# Side-chain changes in an antibody against a DUF4160 protein

The starting design was an antibody Fv that sat against the N-terminal strand, a nearby loop and a helical patch of a DUF4160 domain-containing protein from Rhodobacterales.

Target: MPVLVRLQYCVIAMYSNDHNPPHFHILGFDGREAEMRLANLEVAKGNVDRRAIKEAVAWAEPRLDKLKETWNDLQS

Starting design: VH: QVQLQQSGTELMRPGASVKISCKAFGYTFTKYDMNWMKQRPGQGLDWIGYILPLFEDVTNNRKFKGKATLTVDRSSSTAYMELSSLTSEDSAVYYCARGDILTRESDYWGQGTLVTVSA VL: DIVLTQSPTYLAVSLGQRATISCRASESLLLFGLSLLHWYQQKPGQPPKLLIYRASSLQSGIPARFSGSGSRTDFTLTINPVETDDVATYYCQQGRKPPLTFGSGTKLEIK

Predicted complex (target, then binder):
């Protein structure tokens, strides 16, 4: 599991050779999962607790350039 | 052969600052946390904090906030810890240790750096 | 902060016998069904060495006479049989949440 970070309400992961468009996965501690698009930080698939969504957006927003770079590295 | 190599012994005066390095070998530096621990002679272990090299995210133990500053240089696979405003209470061995991002065990440790602050 | 209480502080065991060290956490260490409690051995002048991670998983290169058990809050490190190389201080550590914390240690001696 290519974990990028463990936060208070979730884990953020990004996979090699994953489907487009660019996204990361939010893994809730209750076992629920969601995919969040890098382009707009909106959930594209699945669901997790609202606190996990809010935390993931807050963490990802200032790091979007590095996250896009990481996506590109993982798909090469 | 994972290895963490720390910088050498530091003899310091009160009020000074010191920066300890920890160079990582044998693994992808950005896939693990780097932790720092303090151990006074004959005492247990205090966790200072960890840094996630990929994003340079730092989590500090509140006990060391303002005392210890954690940084990395990804291009050289090196982690740093700077200790400021040194007192005799900072005299200890300091360890860096590679940590799992999810489960937080530290599987490889540096050899330790002795810091001695003269009274 | 999660407090880890180790017992005993000092343990003397005859060669070939079983040593048992306890670690109790002040709150559950479960995350994703994993107990985030880890055990280390430290000899004088050396860094700690990981023995057991996630309560019961044996670290590569560690002899099978070391084992770990427990869940949630109550954990045990077992050394069986005890050998002279096992004279050391043993620490538990929790990975559940920052600040990461260690037990106060258990010093093992051969009687």
């Amino acid at each position: 599991m290519p974990v990028l970070v463990r936060l208070q309400y979730c884990v953020i992961a990004m996979y090699s050779n994953d489907h487009n468009p660019p996204h990361f996965h939010i893994l809730g501690f209750d076992g629920r999962e969601a995919e969040m698009r890098l382009a707009n930080l909106e959930v594209a698939k699945g669901n997790v607790d609202r606190r996990a969504i809010k935390e993931a957006v807050a963490w990802a927003e200032p790091r979007l350039d590095k996250l896009k770079e990481t996506w590109n590295d993982l798909q090469s | 052969q994972v290895q963490l190599q720390q910088s050498g012994t530091e003899l310091m005066r009160p009020g000074a600052s010191v920066k300890i390095s920890c160079k990582a070998f044998g693994y992808t530096f950005t896939k693990y946390d780097m932790n720092w621990m303090k151990q006074r002679p004959g005492q247990g272990l205090d966790w200072i904090g960890y840094i996630l090299p990929l994003f340079e995210d730092v989590t500090n133990n509140r006990k060391f906030k303002g005392k210890a500053t954690l940084t990395v240089d990804r291009s050289s696979s090196t982690a740093y810890m700077e200790l400021s405003s040194l007192t005799s209470e900072d005299s200890a061995v300091y360890y860096c240790a590679r940590g799992d991002i999810l489960t937080r065990e530290s599987d490889y440790w540096g050899q330790g750096t002795l810091v001695t602050v003269s009274a | 902060d999660i407090v880890l209480t180790q017992s005993p502080t000092y343990l003397a065991v005859s060669l070939g016998q079983r040593a048992t060290i306890s670690c109790r956490a002040s709150e559950s260490l479960l995350l994703f069904g994993l107990s985030l409690l880890h055990w280390y051995q430290q000899k004088p002048g050396q860094p700690p060495k990981l023995l057991i991670y996630r309560a019961s998983s044996l670290q590569s290169g560690i002899p099978a006479r070391f084992s770990g058990s427990g869940s949630r809050t109550d954990f045990t490190l077992t050394i069986n049989p005890v050998e002279t190389d096992d004279v050391a201080t043993y620490y538990c550590q929790q990975g559940r949440k920052p600040p990461l914390t260690f037990g106060s240690g258990t010093k093992l001696e051969i009687k």

The structures and binding effects described here, however plausible, were computed rather than measured. Numbering is sequential along each chain, and antibody residues are marked VH or VL.

In CDR-H2, VH Phe55 nestled among target Leu4, Trp59, Arg63, Lys66 and Leu67, while VH Asp57 paired with target Arg63. VH Leu52 and VH Ile101 rested against target Val5. CDR-H3 and CDR-L3 made backbone hydrogen bonds with target Arg6, and in CDR-L1, VL Leu31 and VL Phe32 met target Phe29.

## VH Leu52Gly and VL Phe32Asn

The binder with VH Leu52Gly and VL Phe32Asn was predicted to bind less avidly than the start, which remained the working design. Glycine lost the contact with target Val5. The phenylalanine had covered target Val11, Gly28 and Phe29, whereas asparagine only grazed the last two. Reduced hydrophobic contact was a plausible cause.

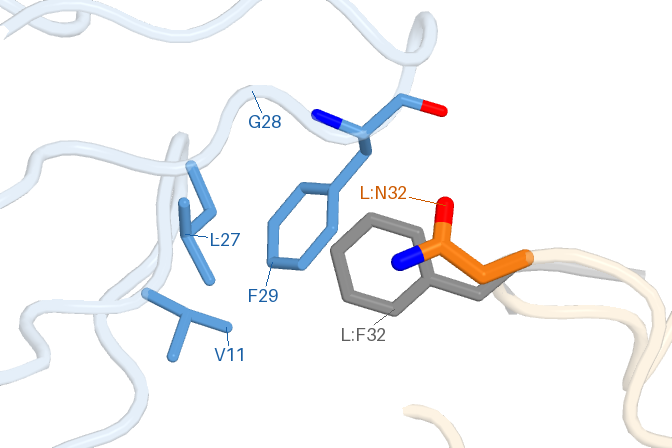
VL Phe32Asn near target Val11, Gly28 and Phe29, with the old side chain gray, the new one orange and target residues blue. Here and below, any dashes link polar atoms that lie close in one sampled model; a bond that most other predictions lack is treated as absent in the text.

## VH Leu102Asp and VL Arg96Glu

The variant with VH Leu102Asp and VL Arg96Glu was modelled as a weaker binder than the working design and was dropped. Aspartate kept the backbone hydrogen bond to target Arg6, replaced leucine's packing there with a salt bridge and touched target Val3. Glutamate lost the backbone bond that VL Arg96 had made to target Arg6. Burying charges costs hydration, which the salt bridge may not have repaid.

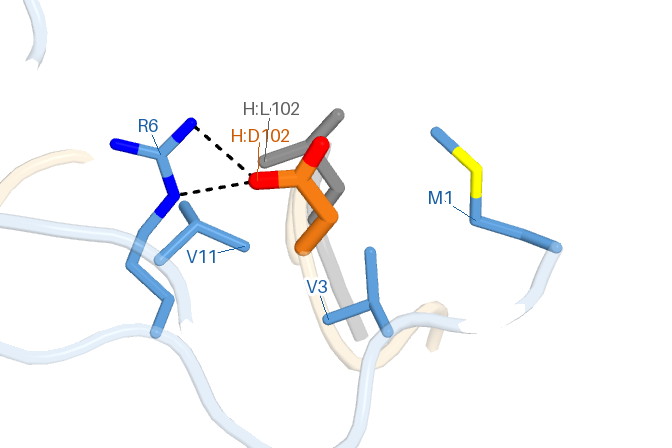
VH Leu102Asp beside target Val3, Arg6 and Val11.

## VH Lys31Ala and VL Arg96His

Adding VH Lys31Ala and VL Arg96His was predicted to tighten binding, and both entered the working design. Neither residue at VH 31 made lasting contact with the target. Histidine preserved the backbone bond to target Arg6, against which VH Arg104 now also leaned. Removing positive charge may have eased repulsion from this basic site, though the two changes were not separated.

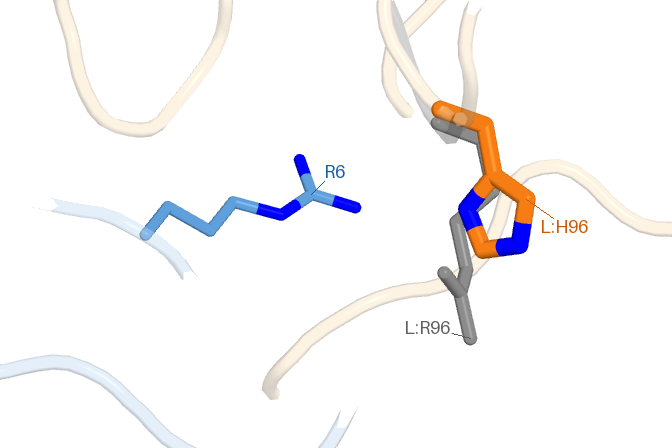
VL Arg96His next to target Arg6.

## VH Leu52Ala

With VH Leu52Ala in place, computed binding was about the same as for the working design, which kept its leucine. The contact with target Val5 disappeared, as did the hydrogen bond from VH Asp57 to target Trp59. Apparently neither was essential.

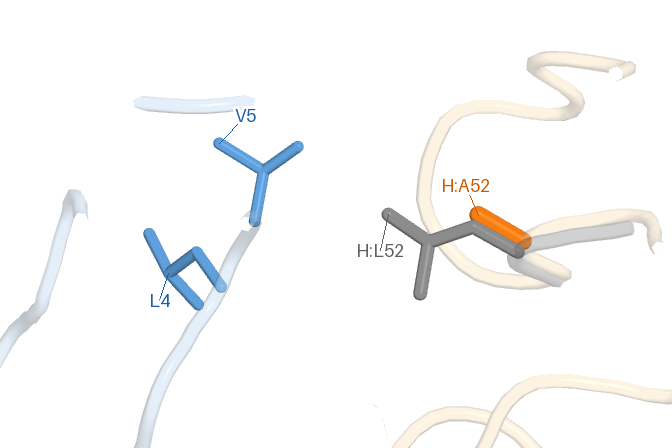
VH Leu52Ala with target Leu4 and Val5.

## VH Asp57Phe and VH Leu102Trp

The binder with VH Asp57Phe and VH Leu102Trp was expected to bind far less avidly than the working design and was set aside. Phenylalanine lay against target Val5, Leu7 and Trp59, but gave up the Arg63 salt bridge and Trp59 hydrogen bond. Tryptophan covered target Arg6 and Val11, while VL Phe32 lost touch with that valine. The lost charge pair or crowding may have outweighed the added packing.

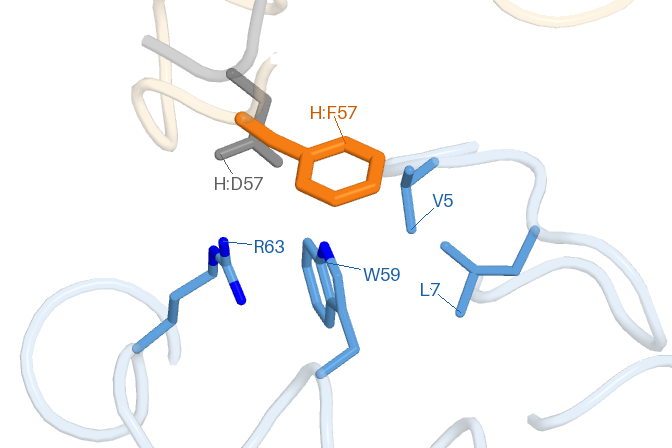
VH Asp57Phe among target Val5, Leu7, Trp59 and Arg63.

## VH Phe55Tyr and VL Leu31Thr

The variant with VH Phe55Tyr and VL Leu31Thr was a much weaker predicted binder, so the working design stood. Tyrosine kept phenylalanine's neighbors and added a hydrogen bond to target Thr70. Threonine still met target Phe29 but no longer Arg6, and VL Phe32 slipped off target Gly28. Either a hydroxyl in a largely nonpolar pocket or the thinner CDR-L1 packing could have been responsible.

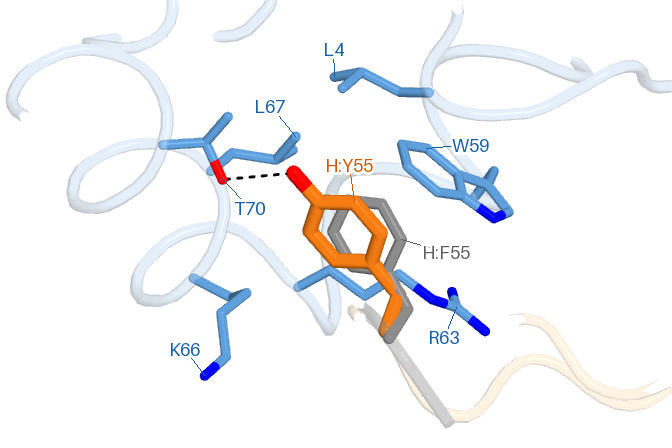
VH Phe55Tyr with target Leu4, Trp59, Arg63, Lys66, Leu67 and Thr70.

## VH Arg104Tyr and VL Leu31Asp

Adding VH Arg104Tyr and VL Leu31Asp greatly weakened modelled binding, and neither was kept. Tyrosine stayed against target Arg6 without the like charge, and aspartate formed a salt bridge to it. However, leucine's contacts with target Arg6 and Phe29 vanished, along with the VL Gly95 backbone bond. Better charge matching, even with a new contact between VH Leu102 and target Val11, seemingly could not compensate.

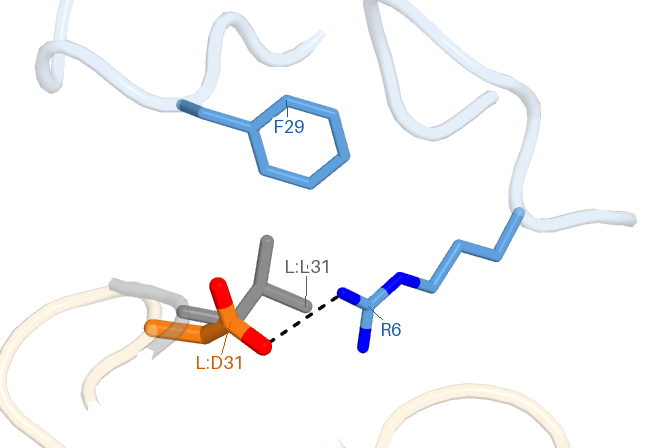
VL Leu31Asp near target Arg6 and Phe29.

## VH Leu52Phe and VH Asp57Leu

With VH Leu52Phe and VH Asp57Leu in place, predicted binding was far weaker than for the working design, which was retained. The old residues had engaged target Val5, Trp59 and Arg63. The new ones could not be placed reliably, so contacts offered no explanation, although leucine cannot form a salt bridge.

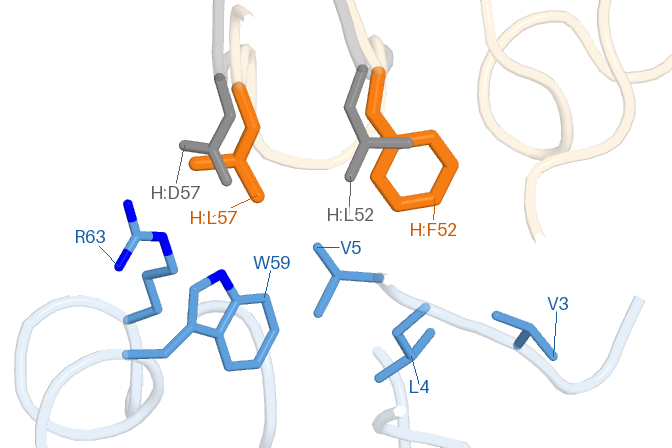
VH Leu52Phe and VH Asp57Leu with target Val5, Trp59 and Arg63.

## VH Ile101Met and VH Arg104Glu

The binder with VH Ile101Met and VH Arg104Glu was computed to bind much less avidly than the working design and was discarded. Methionine touched target Val3 and Leu4 instead of Val3 and Val5. Glutamate, despite its complementary charge, hardly reached target Arg6. VL Leu31 also lost target Arg6, and VL Phe32 lost target Gly28, suggesting a disturbance that spread beyond CDR-H3.

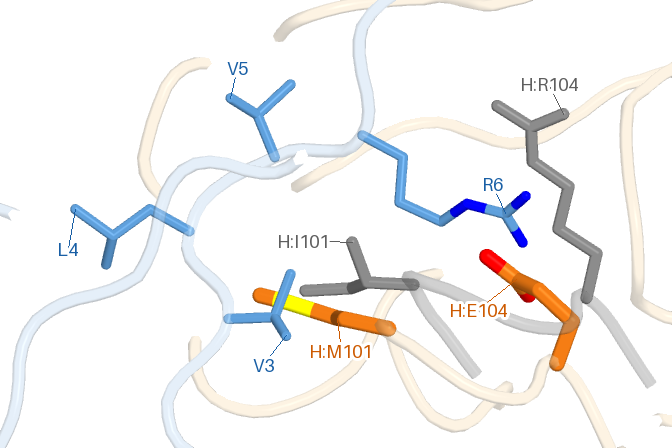
VH Ile101Met and VH Arg104Glu along target Val3 to Arg6.

## VH Leu52Asn and VL Phe32Met

The variant with VH Leu52Asn and VL Phe32Met was a stronger predicted binder and became the working design. Asparagine left target Val5 and just brushed Leu4. Of the phenylalanine's partners, methionine retained only target Phe29, and VH Asp57 lost its hydrogen bond to target Trp59. These sparser contacts did not explain the gain.

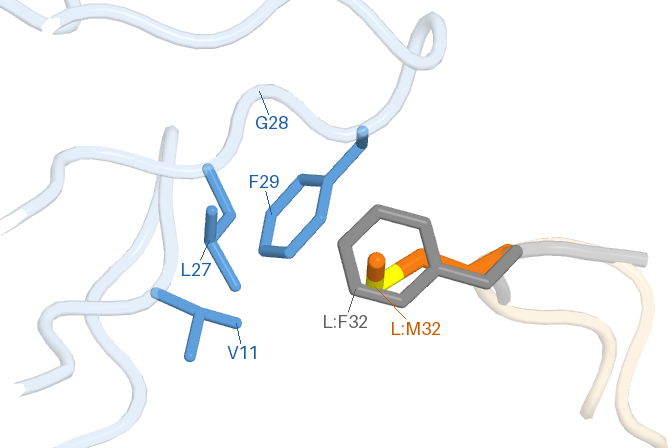
VL Phe32Met beside target Val11, Gly28 and Phe29.

## VH Asn52Ser and VL Gly95Leu

Adding VH Asn52Ser and VL Gly95Leu was expected to weaken binding, and the pair was dropped. Serine lost asparagine's slight contact with target Leu4. Leucine maintained the backbone bond to target Arg6, but VH Leu102 no longer lay against that arginine. Extra bulk in place of glycine may have unsettled its surroundings.

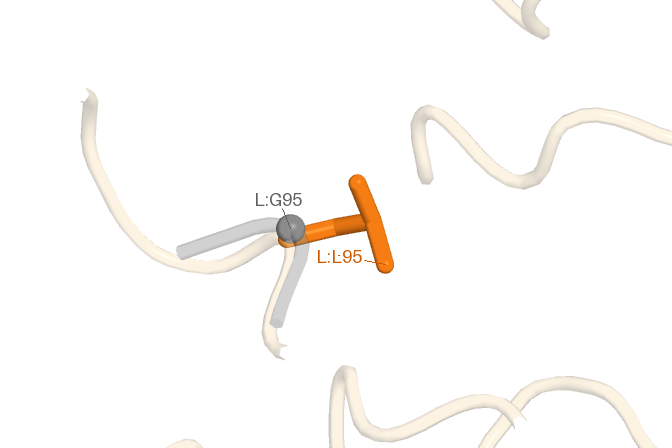
VL Gly95Leu, with no target residue near enough to draw.

## VH Leu102Ile and VH Arg104Tyr

With VH Leu102Ile and VH Arg104Tyr in place, modelled binding was far weaker, leaving the working design unchanged. Isoleucine kept the backbone bond, but its side chain met target Val3 instead of Arg6 and Val11. Tyrosine remained against target Arg6, while VL Leu31 lost that contact. Poorer enclosure of the arginine may have outweighed new hydrogen bonds from CDR-H2 to target Leu4 and Trp59.

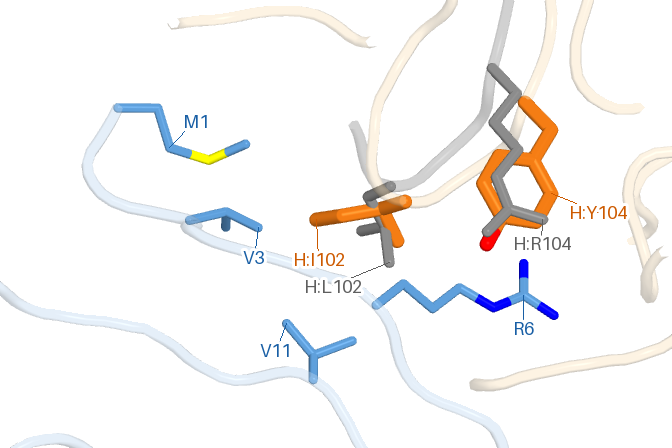
VH Leu102Ile and VH Arg104Tyr near target Val3, Arg6 and Val11.

## VH Asp57Gln and VL Leu31Asp

The binder with VH Asp57Gln and VL Leu31Asp was predicted to bind far less avidly than the working design and was not kept. Glutamine exchanged the salt bridge with target Arg63 for a hydrogen bond to Trp59. Aspartate exchanged packing against target Arg6 and Phe29 for a salt bridge to Arg6. Wider losses probably contributed: target Arg63 parted from VH Phe55, and target Arg6 lost its packing with VH Leu102 and its bond to VL His96.

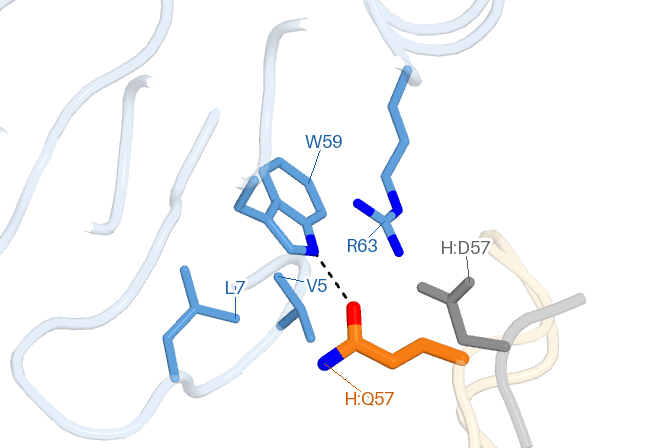
VH Asp57Gln beside target Trp59 and Arg63.

## VH Phe55Ser

The VH Phe55Ser variant was computed to be a much weaker binder than the working design and was set aside. Serine still touched target Trp59 and Arg63, but not Leu4, Lys66 or Leu67. VH Asn52 and VH Leu54 gained contacts with target Leu4, while VH Leu102 lost its packing against target Arg6. Made alone, this change was good evidence that the pocket needed filling.

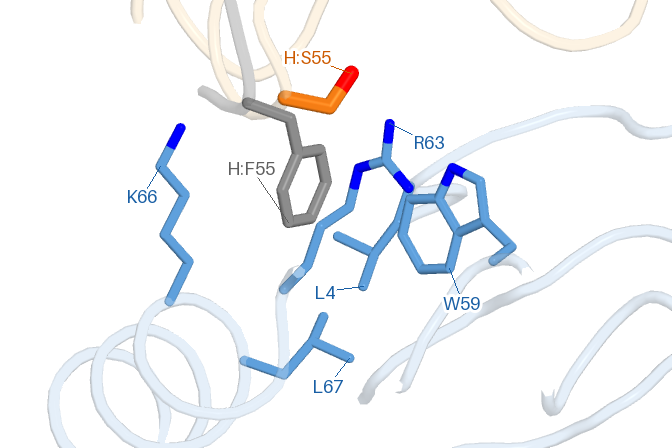
VH Phe55Ser among target Leu4, Trp59, Arg63, Lys66 and Leu67.

## VH Pro53Val

Adding VH Pro53Val was predicted to make binding tighter, and it joined the working design. Neither proline nor valine consistently touched the target, but neighboring VH Asn52 gained a hydrogen bond to the backbone of target Leu4. Releasing proline's backbone constraint may have let CDR-H2 settle more favorably.

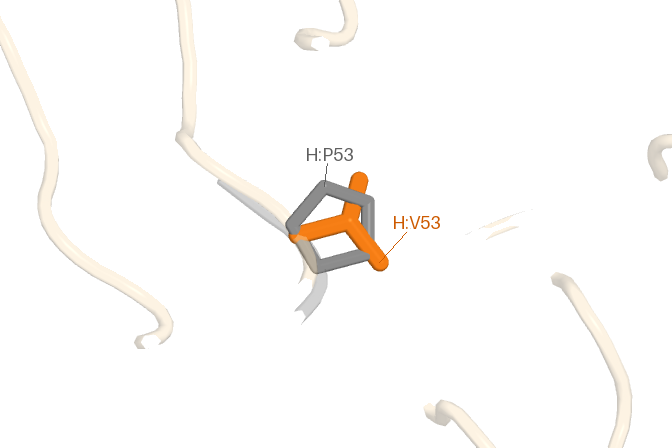
VH Pro53Val, with no target residue close enough to show.

## The final design

The best design carried VH Lys31Ala, VH Leu52Asn, VH Pro53Val, VL Phe32Met and VL Arg96His. Its predicted binding was far better than that of the start, and its interface was modelled with confidence.

Final design: VH: QVQLQQSGTELMRPGASVKISCKAFGYTFTAYDMNWMKQRPGQGLDWIGYINVLFEDVTNNRKFKGKATLTVDRSSSTAYMELSSLTSEDSAVYYCARGDILTRESDYWGQGTLVTVSA VL: DIVLTQSPTYLAVSLGQRATISCRASESLLLMGLSLLHWYQQKPGQPPKLLIYRASSLQSGIPARFSGSGSRTDFTLTINPVETDDVATYYCQQGHKPPLTFGSGTKLEIK

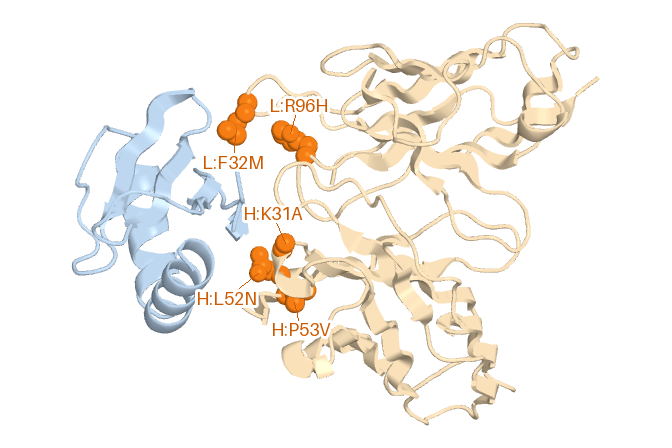
The final complex, with the target pale blue, the binder pale orange and side chains that differ from the start as orange spheres.

## What this target wants

The predictions favored phenylalanine at VH 55, filling the pocket lined by target Leu4, Trp59 and Leu67, and aspartate at VH 57 opposite target Arg63. Around target Arg6, they favored backbone hydrogen bonds from VH Leu102, VL Gly95 and VL His96, with packing from VH Leu102, VH Arg104 and VL Leu31. Nonpolar VH Ile101 and VL Met32 covered the target's N-terminal segment and Phe29, respectively. Asparagine at VH 52 beside valine at VH 53 was also favored, as was removing positive charge at VH 31 and VL 96.

They disfavored shrinking VH Phe55, replacing VH Asp57, and trading the packing around target Arg6 for acidic side chains, even when a salt bridge formed. Most changes came in pairs, so the preferences at VH 53 and VH 55 rested on the most direct evidence.